Substitutions in a minibinder against a Kosakonia LuxR-type protein

The target was an HTH luxR-type domain-containing protein from Kosakonia, possibly a single domain of it.

Target sequence: MDVISFDRYVLMGMKTFSKVSHFHGMEVVLYDRGDEYLLLLQKELLHYIVNGDDSSFLCLFSPLVRRVHKSSSLQDISYELELFQRNLNEPRIRKAHLSTVENNVLLALLACKTNYEISSLFHFNSKISSNYKNIVLHKLRLNSLSELLLIYNTWRKYRALFGIEYFSMQYNNAK

Starting binder sequence: MKDDDDLVKYLAKAVVSFIKRRKEKKPLTFSELVKEFRKMSDEEREEFIELLDKFIEELEKKK

Predicted structure:
């Protein structure tokens, strides 16, 4: 099982958990989202998330990705991993579904546009802009813009540092 | 020679830590595991990972 995290101690925890668990799946990755969640995702999807275009960010919120809270017991995480591996028959690359307007609002939020800037860009009043922000956060199962930006910044760090090196290491280890 | 005694000490340390969690009969969470790693010195963390690797290898060798 492969693991990805920028937090040295989270990475050590993931590696320790991988060793003491019964789970030895080669197609599953533990991904540290940077917030209170770990993600369970397929290795093929990780490649797309790290090396794809900017829209690959939405793959982190795909129905094919399972989230597990870091305060879960190691036993509960092991159970979730076993369930996840049993259900790997689904298509491997899928994004969260947002409408065209919702996706454009998401991109503006990720660019740190204010509510007034979003209103100006899309010819919305302030209430409409706020409503689209809340719809986007709800569809991604997020509680705040701060949470969204934390996840986005963590994802960008992975892309900047691991996009080539991570997949080179995985390719070489597979040989 | 002296390396064998150090190895036994490190294995005992890892086993004691694991037993303490089981003795308390409290499920260890992932965040608690990470918190324990933050408390260790850099040498202690490296020693623990090495001991864990050797311990897993010994378990895999058994019949």
């Amino acid at each position: 099982m492969d693991v990805i995290s920028f937090d040295r101690y989270v990475l050590m925890g993931m590696k320790t958990f991988s060793k003491v668990s019964h789970f030895h799946g080669m197609e599953v990755v533990l991904y540290d989202r940077g917030d209170e969640y770990l993600l369970l995702l397929q290795k093929e999807l990780l490649h797309y998330i790290v090396n794809g275009d900017d829209s690959s960010f939405l793959c982190l919120f795909s129905p094919l990705v399972r989230r597990v809270h870091k305060s879960s017991s190691l036993q509960d995480i092991s159970y979730e991993l076993e369930l996840f591996q049993r259900n790997l028959n689904e298509p491997r690359i899928r994004k969260a579904h947002l409408s065209t307007v919702e996706n454009n609002v998401l991109l503006a939020l990720l660019a740190c546009k204010t509510n007034y800037e979003i209103s100006s860009l899309f010819h919305f009043n302030s209430k409409i802009s706020s409503n689209y922000k809340n719809i986007v956060l709800h569809k991604l199962r997020l509680n705040s813009l701060s949470e969204l930006l934390l996840i986005y910044n963590t994802w960008r760090k992975y892309r900047a540092l691991f996009g080539i090196e991570y997949f080179s290491m995985q390719y070489n280890n597979a040989k | 020679m002296k390396d064998d005694d150090d190895l036994v000490k490190y294995l005992a340390k890892a086993v004691v830590s694991f037993i303490k969690r089981r003795k308390e009969k409290k499920p260890l969470t992932f965040s608690e595991l990470v918190k324990e790693f933050r408390k260790m010195s850099d040498e202690e963390r490296e020693e623990f990972i090495e001991l864990l690797d050797k311990f897993i290898e010994e378990l895999e060798k058994k019949k």

All structures were predicted, and every outcome was computed from them rather than measured.

Mutant 1. R45P, in the binder's third helix, was predicted to be neutral. Arg45 had hydrogen-bonded to target Tyr9 and packed against Tyr9 and Met12, but it also lay near the like charge of target Arg8. Proline made no stable contact, and the pose shifted. Binder Ser41 took over hydrogen bonding and packing with Tyr9, while the binder's Asp42 and Asp53 lost their salt bridges to target Arg8 and Lys19, and Ile56 left Lys19. The new contacts and the relief of repulsion may have offset these losses. The starting sequence remained the working design.

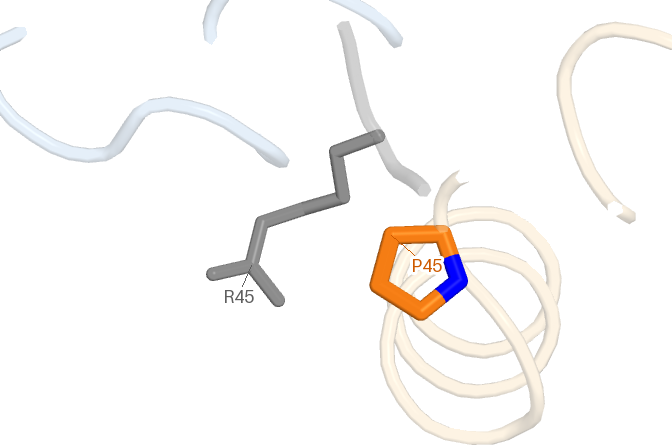
R45P, with the old binder overlaid on the new pose, the old side chain in gray and the new in orange; target residues, blue in close-ups, are too distant to appear. Dashes in these pictures mark polar contacts in a single prediction; the text follows the consensus of the predictions, so the two can differ.

Mutant 2. F30Y, in the second helix, ranked far lower than the working design. Phe30 had filled a largely hydrophobic pocket formed by target Val10, Gly13, Met14, Leu38, Lys70, Leu74 and Ile77, with its backbone hydrogen-bonded to that of Ser72. The mutant could not be placed reliably on the target. Tyrosine adds only a hydroxyl, which suggested that the pocket had little room or no polar partner for it. Phe30 was kept.

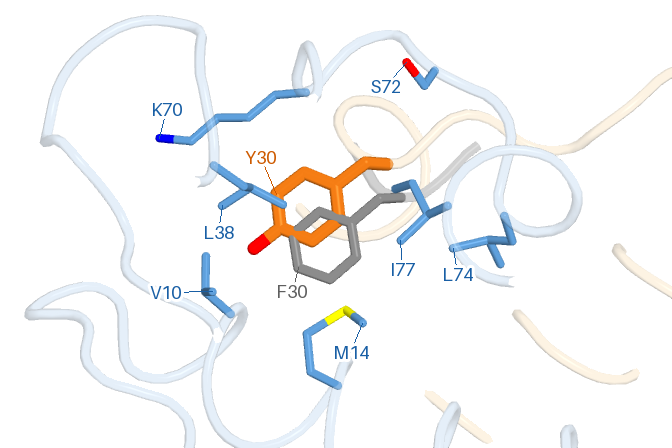
F30Y among target Val10, Met14, Leu38, Lys70, Ser72, Leu74 and Ile77.

Mutant 3. With F30H, the modelled interface deteriorated sharply. No dependable pose emerged to replace the packing of Phe30. Histidine retains a flat ring, but a smaller and more polar one, and burying its nitrogens among nonpolar side chains was probably costly. The substitution was dropped.

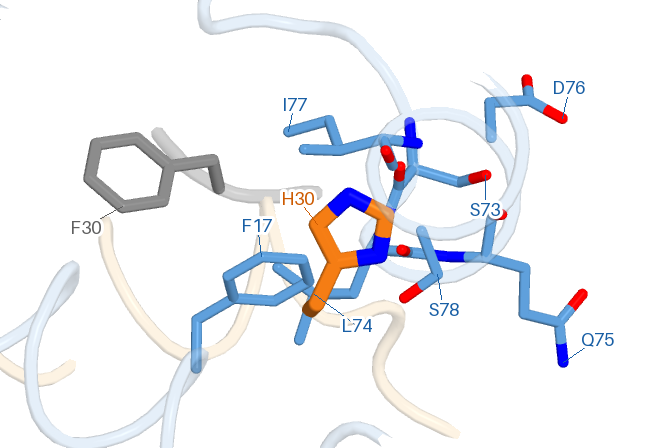
F30H overlaid on the earlier design's pose, with target Phe17 and Ser73 through Ser78.

Mutant 4. L33H was predicted to be strongly deleterious. Leu33, about one helical turn beyond Phe30, had rested against Gly13 and Thr16 of a target helix, whereas the histidine mutant had no trustworthy placement. Glycine leaves a shallow patch on a helix that a neighboring aliphatic side chain can cover, and a rigid, polar ring may have fitted it poorly. Leu33 stayed.

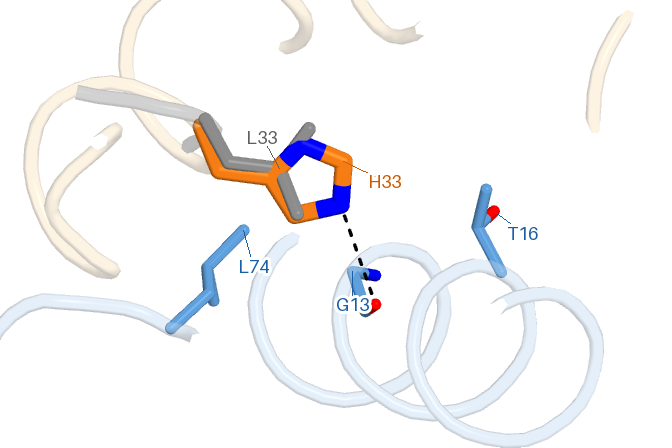
L33H beside target Gly13, Thr16 and Leu74.

Mutant 5. R38M, in the second helix, was inferior by the score. Arg38 had formed a salt bridge with target Asp7 and packed against Tyr9. Methionine offers a similarly flexible chain without the charge, so loss of the salt bridge was a plausible cause, although the mutant's pose was too uncertain to confirm it. The working design was unchanged.

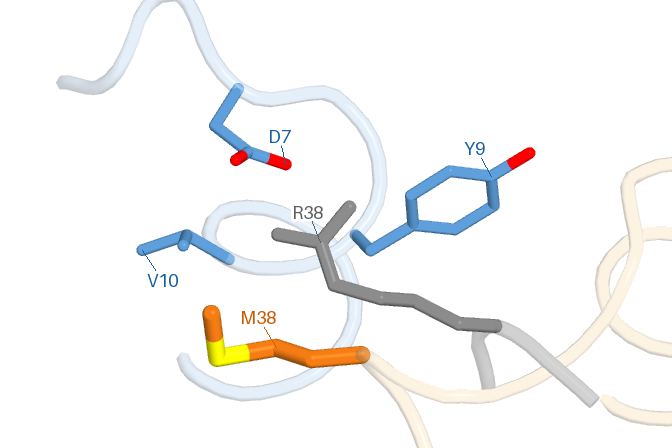
R38M overlaid on the earlier design's pose, near target Asp7, Tyr9 and Val10.

Mutant 6. With P27K, in the loop before the second helix, the binder was predicted to bind much more tightly. Pro27 had only grazed target Ser73, while lysine packed against both Ser73 and Gln75. Elsewhere, binder Ile19 gained contact with target Val20, and Leu33 lost contact with Gly13. The longer side chain appeared to suit this polar surface, and removing proline may also have let the loop settle differently. This mutant became the working design.

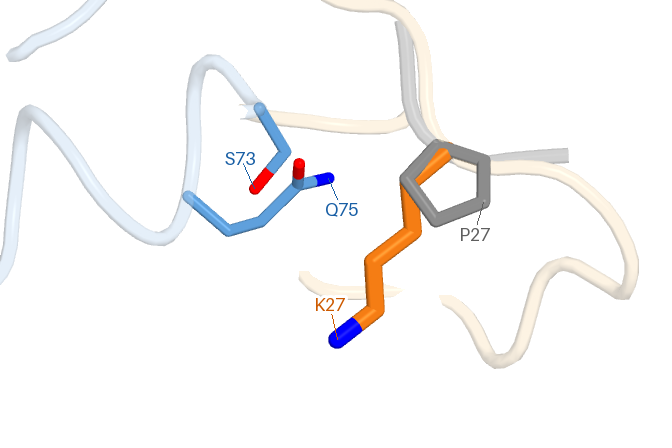
P27K next to target Ser73 and Gln75.

Mutant 7. F30Y, now combined with Lys27, again ranked far lower. Phe30 had held the same pocket contacts as before, and tyrosine again left the binder without a credible pose. The added loop contacts apparently could not compensate for a hydroxyl in this pocket. The substitution was not kept.

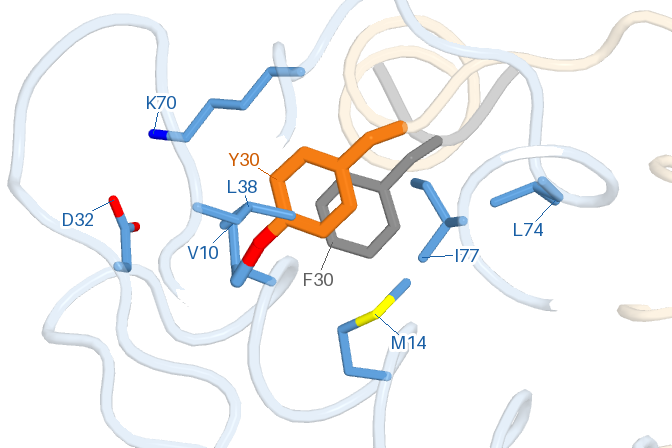
F30Y with target Val10, Met14, Asp32, Leu38, Lys70, Leu74 and Ile77.

Mutant 8. F30W was far inferior by the score. The close packing of Phe30 gave way to an uncertain placement of the binder. Tryptophan is largely hydrophobic, but its fused rings are bulkier and carry a polar NH. Together with tyrosine and histidine, it pointed to a pocket that was limited in size and unsuited to polar groups. Phe30 was retained.

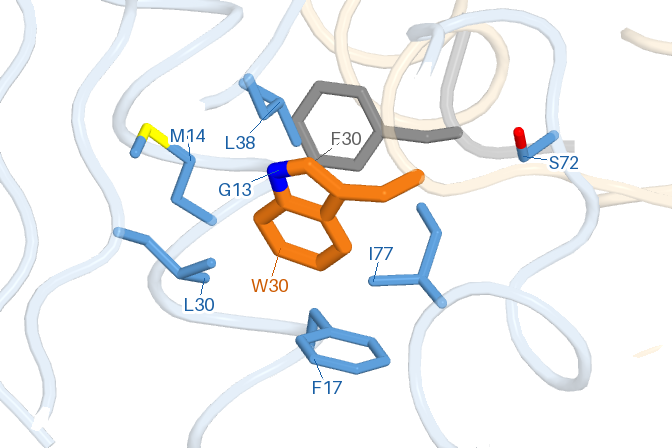
F30W overlaid on the earlier design's pose, with target Gly13, Met14, Phe17, Leu30, Leu38, Ser72 and Ile77.

Mutant 9. L33I caused the modelled interface to deteriorate severely. Leu33 had packed against target Thr16 in the working design, and no reliable pose was found with isoleucine. The two residues match in size and are both hydrophobic, but isoleucine branches closer to the backbone. Since histidine had also fared badly, the position seemed to depend on leucine's particular shape. The mutant was set aside.

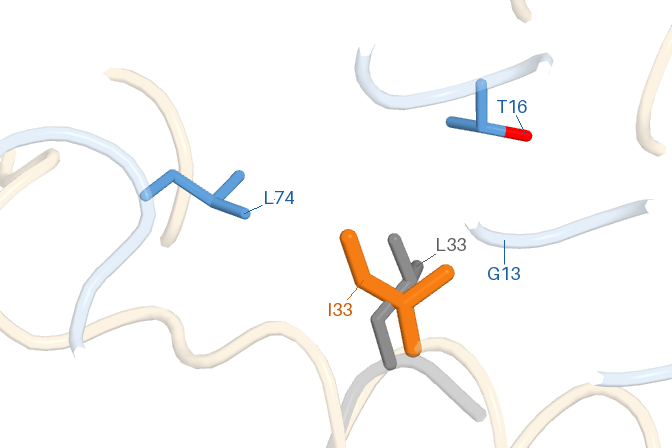
L33I near target Gly13, Thr16 and Leu74.

Mutant 10. F37M, in the second helix, was predicted to weaken binding greatly. Phe37 had covered target Tyr9, Met12 and Gly13, while methionine touched only Thr16. Binder Ile49 also lost contact with Met12, although Leu33 regained Gly13. The flexible side chain seemed to have settled elsewhere, leaving target Met12 less well covered. Phe37 was kept.

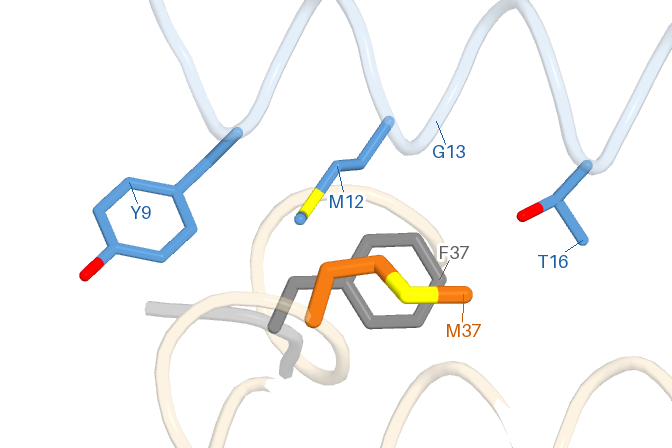
F37M with target Tyr9, Met12, Gly13 and Thr16.

Mutant 11. I49E, in the third helix, ranked higher than the working design. Glutamate packed against target Met12, as isoleucine had, so the contacts did not explain the gain. Its charge might have complemented nearby target Lys19, but no salt bridge was seen. Glu49 joined Lys27 in the working design.

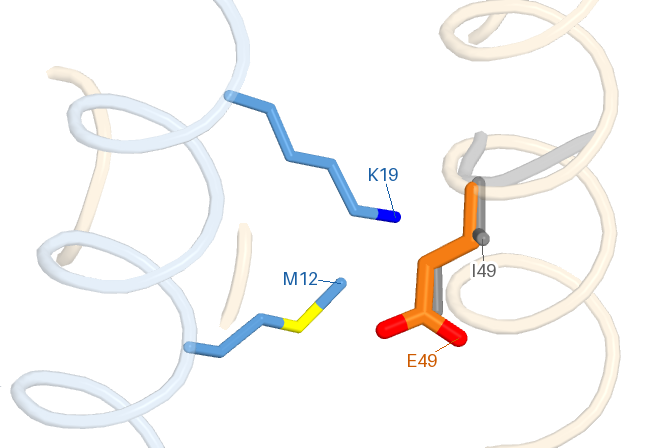
I49E with target Met12 and Lys19.

Mutant 12. V15Y, in the first helix, was predicted to be highly deleterious. Val15 had packed against target Val20, whereas tyrosine found no lasting contact. Binder Ile19 also lost Val20, Phe18 lost Gln75, and Leu33 moved from Thr16 to Leu74. The large ring probably could not take valine's place without disturbing how the first helix lay on the target. Val15 stayed.

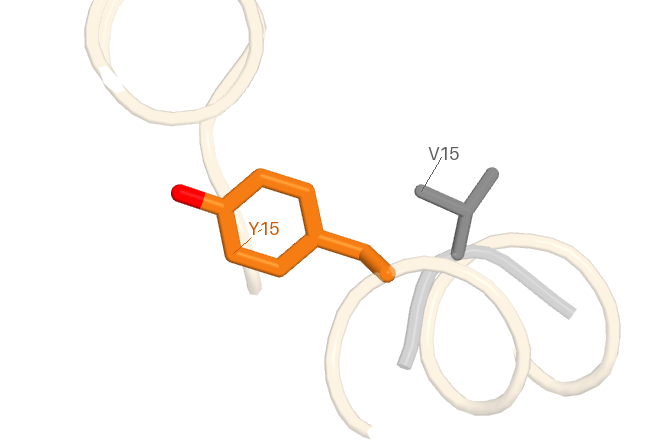
V15Y, with the old binder overlaid on the new pose and no target residue near enough to draw.

Mutant 13. A14F, also in the first helix, ranked far lower. Neither alanine nor phenylalanine contacted the target consistently, so the effect appeared indirect. Binder Val15 lost target Val20, Phe18 lost Gln75 and Phe37 lost Tyr9, while Leu33 gained Gly13. The added bulk may have altered the packing of the binder's own helices. The substitution was discarded.

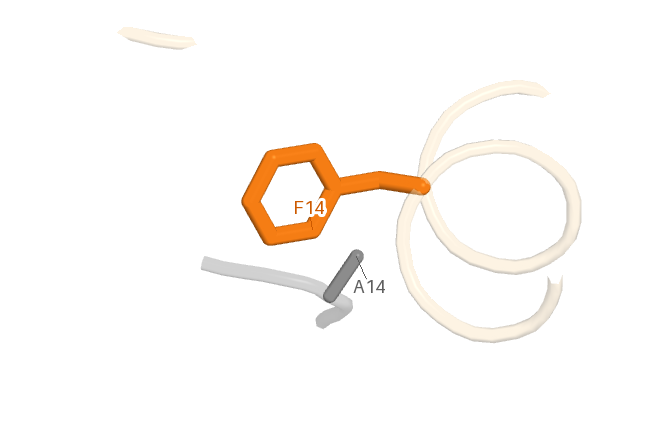
A14F, with the old binder overlaid on the new pose and no target residue within drawing distance.

Mutant 14. With V15K, the binder was predicted to bind more weakly. Lysine did not maintain valine's contact with target Val20. Binder Ile19 left Val20 too, and Phe18 left Leu74 and Gln75, while Asp4 and Leu7 picked up Leu74 and Val20, respectively. The first helix seemed to have been repositioned, as though a long, charged side chain suited this nonpolar spot poorly. The working design kept Val15.

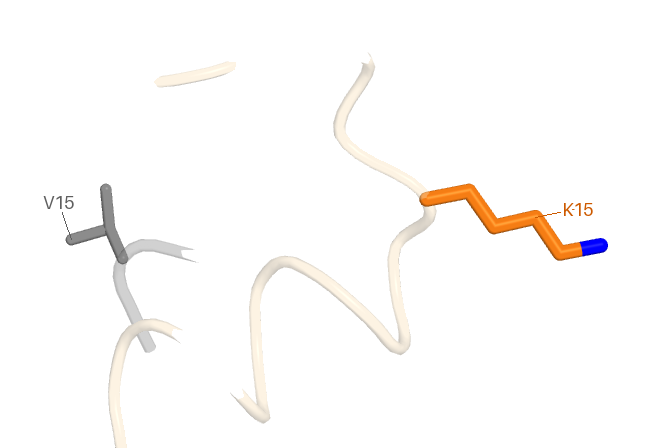
V15K, with the old binder overlaid on the new pose and no target residue close enough to show.

Mutant 15. With A12I, in the first helix, the modelled interface improved. Neither residue made a persistent contact with the target. Binder Leu33 regained Gly13, while Phe37 lost Tyr9 and Leu52 lost Thr16, an exchange that offered no clear explanation. Isoleucine may have helped through packing within the binder. Ile12 was carried forward with Lys27 and Glu49.

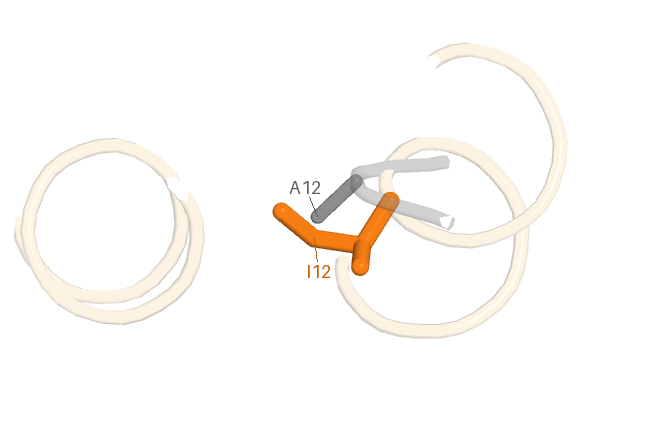
A12I, with no target residue near enough to draw.

Mutant 16. F37L left the ranking about the same. Phe37 had packed against target Met12, Gly13 and Thr16, and leucine kept only Met12. Methionine at this position had lost Met12 and ranked far lower, so covering that residue may have mattered more than having a ring, although the two mutants were made on different working designs. Phe37 was retained.

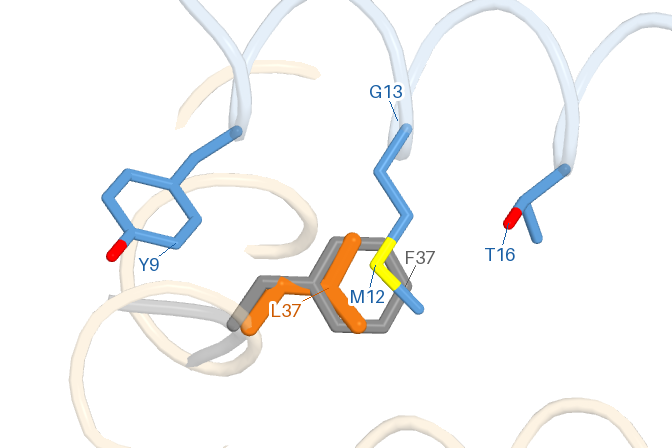
F37L with target Tyr9, Met12, Gly13 and Thr16.

Mutant 17. V15K, this time alongside Ile12, was far inferior by the score. Lysine again failed to replace the contact between Val15 and target Val20. Binder Phe18 lost Gln75, and Leu52 moved from Val20 to Thr16. The result reinforced the inference that this position needed a compact, nonpolar side chain. The substitution was dropped.

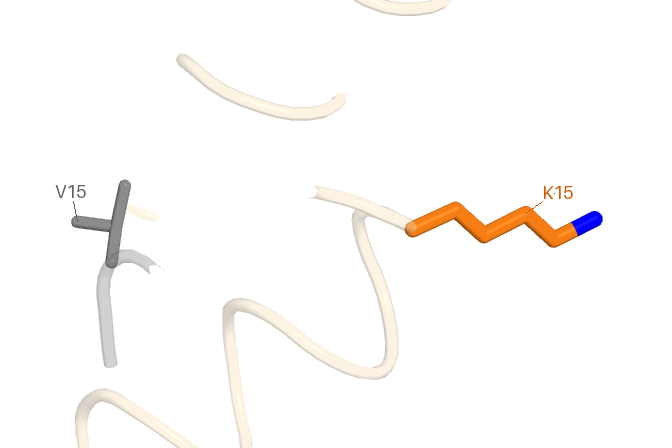
V15K in the Ile12 background, with the old binder overlaid on the new pose and no target residue close enough to appear.

Mutant 18. F30M was predicted to be neutral. Methionine kept the contacts of Phe30 with target Gly13, Met14, Leu38, Lys70, Leu74 and Ile77, and exchanged Val10 for Phe17. Its backbone hydrogen-bonded to Lys70 as well as Ser72, and binder Phe37 regained Tyr9. The pocket thus seemed to accept a nonpolar side chain of suitable size, whether aromatic or not. With no clear gain, Phe30 stayed.

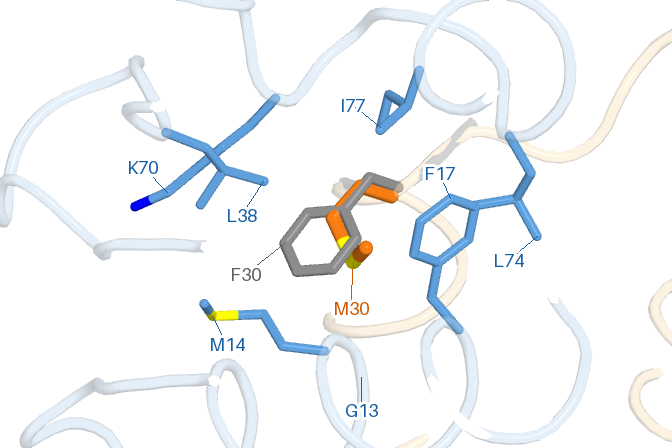
F30M among target Gly13, Met14, Phe17, Leu38, Lys70, Leu74 and Ile77.

The best design overall carried A12I, P27K and I49E. It ranked far higher than the starting binder, and its interface was predicted with confidence.

Final binder sequence: MKDDDDLVKYLIKAVVSFIKRRKEKKKLTFSELVKEFRKMSDEEREEFEELLDKFIEELEKKK

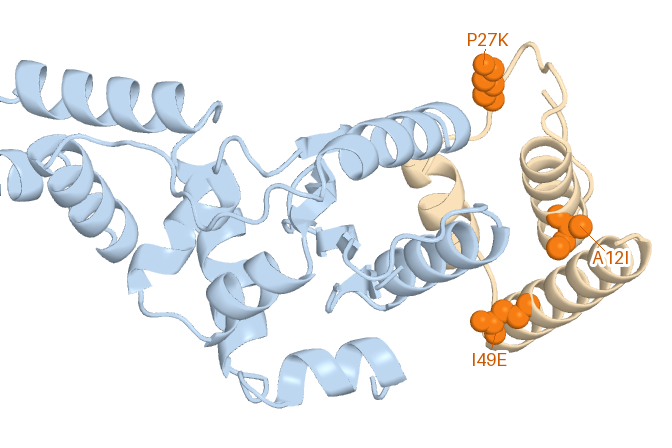
The whole final complex, with the target in pale blue, the binder in pale orange and the side chains that differ from the start as orange spheres.

For this target, the predictions favored phenylalanine or methionine at binder position 30, in the pocket lined by target Met14, Leu38, Leu74 and Ile77, and strongly disfavored tyrosine, histidine and tryptophan there. Around that anchor, the backbones of binder Leu28, Phe30 and Ser31 hydrogen-bonded to target Leu74, Ser72 and Lys70, and lysine was much preferred to proline at position 27, beside Ser73 and Gln75.

Along the target's helical face, the models favored leucine over isoleucine or histidine at binder position 33, against Gly13 and Thr16, and phenylalanine or leucine over methionine at 37, against Met12. They also favored keeping Arg38 opposite target Asp7, whereas Arg45 was replaceable. Binder Asp42 and Asp53 paired with target Arg8 and Lys19 in the final model, but neither was tested directly.

In the binder's first helix, the predictions favored a small nonpolar residue at position 15, against target Val20, and argued against tyrosine or lysine there and phenylalanine at 14. Ile12 and Glu49 were also favored, for reasons the contacts did not reveal.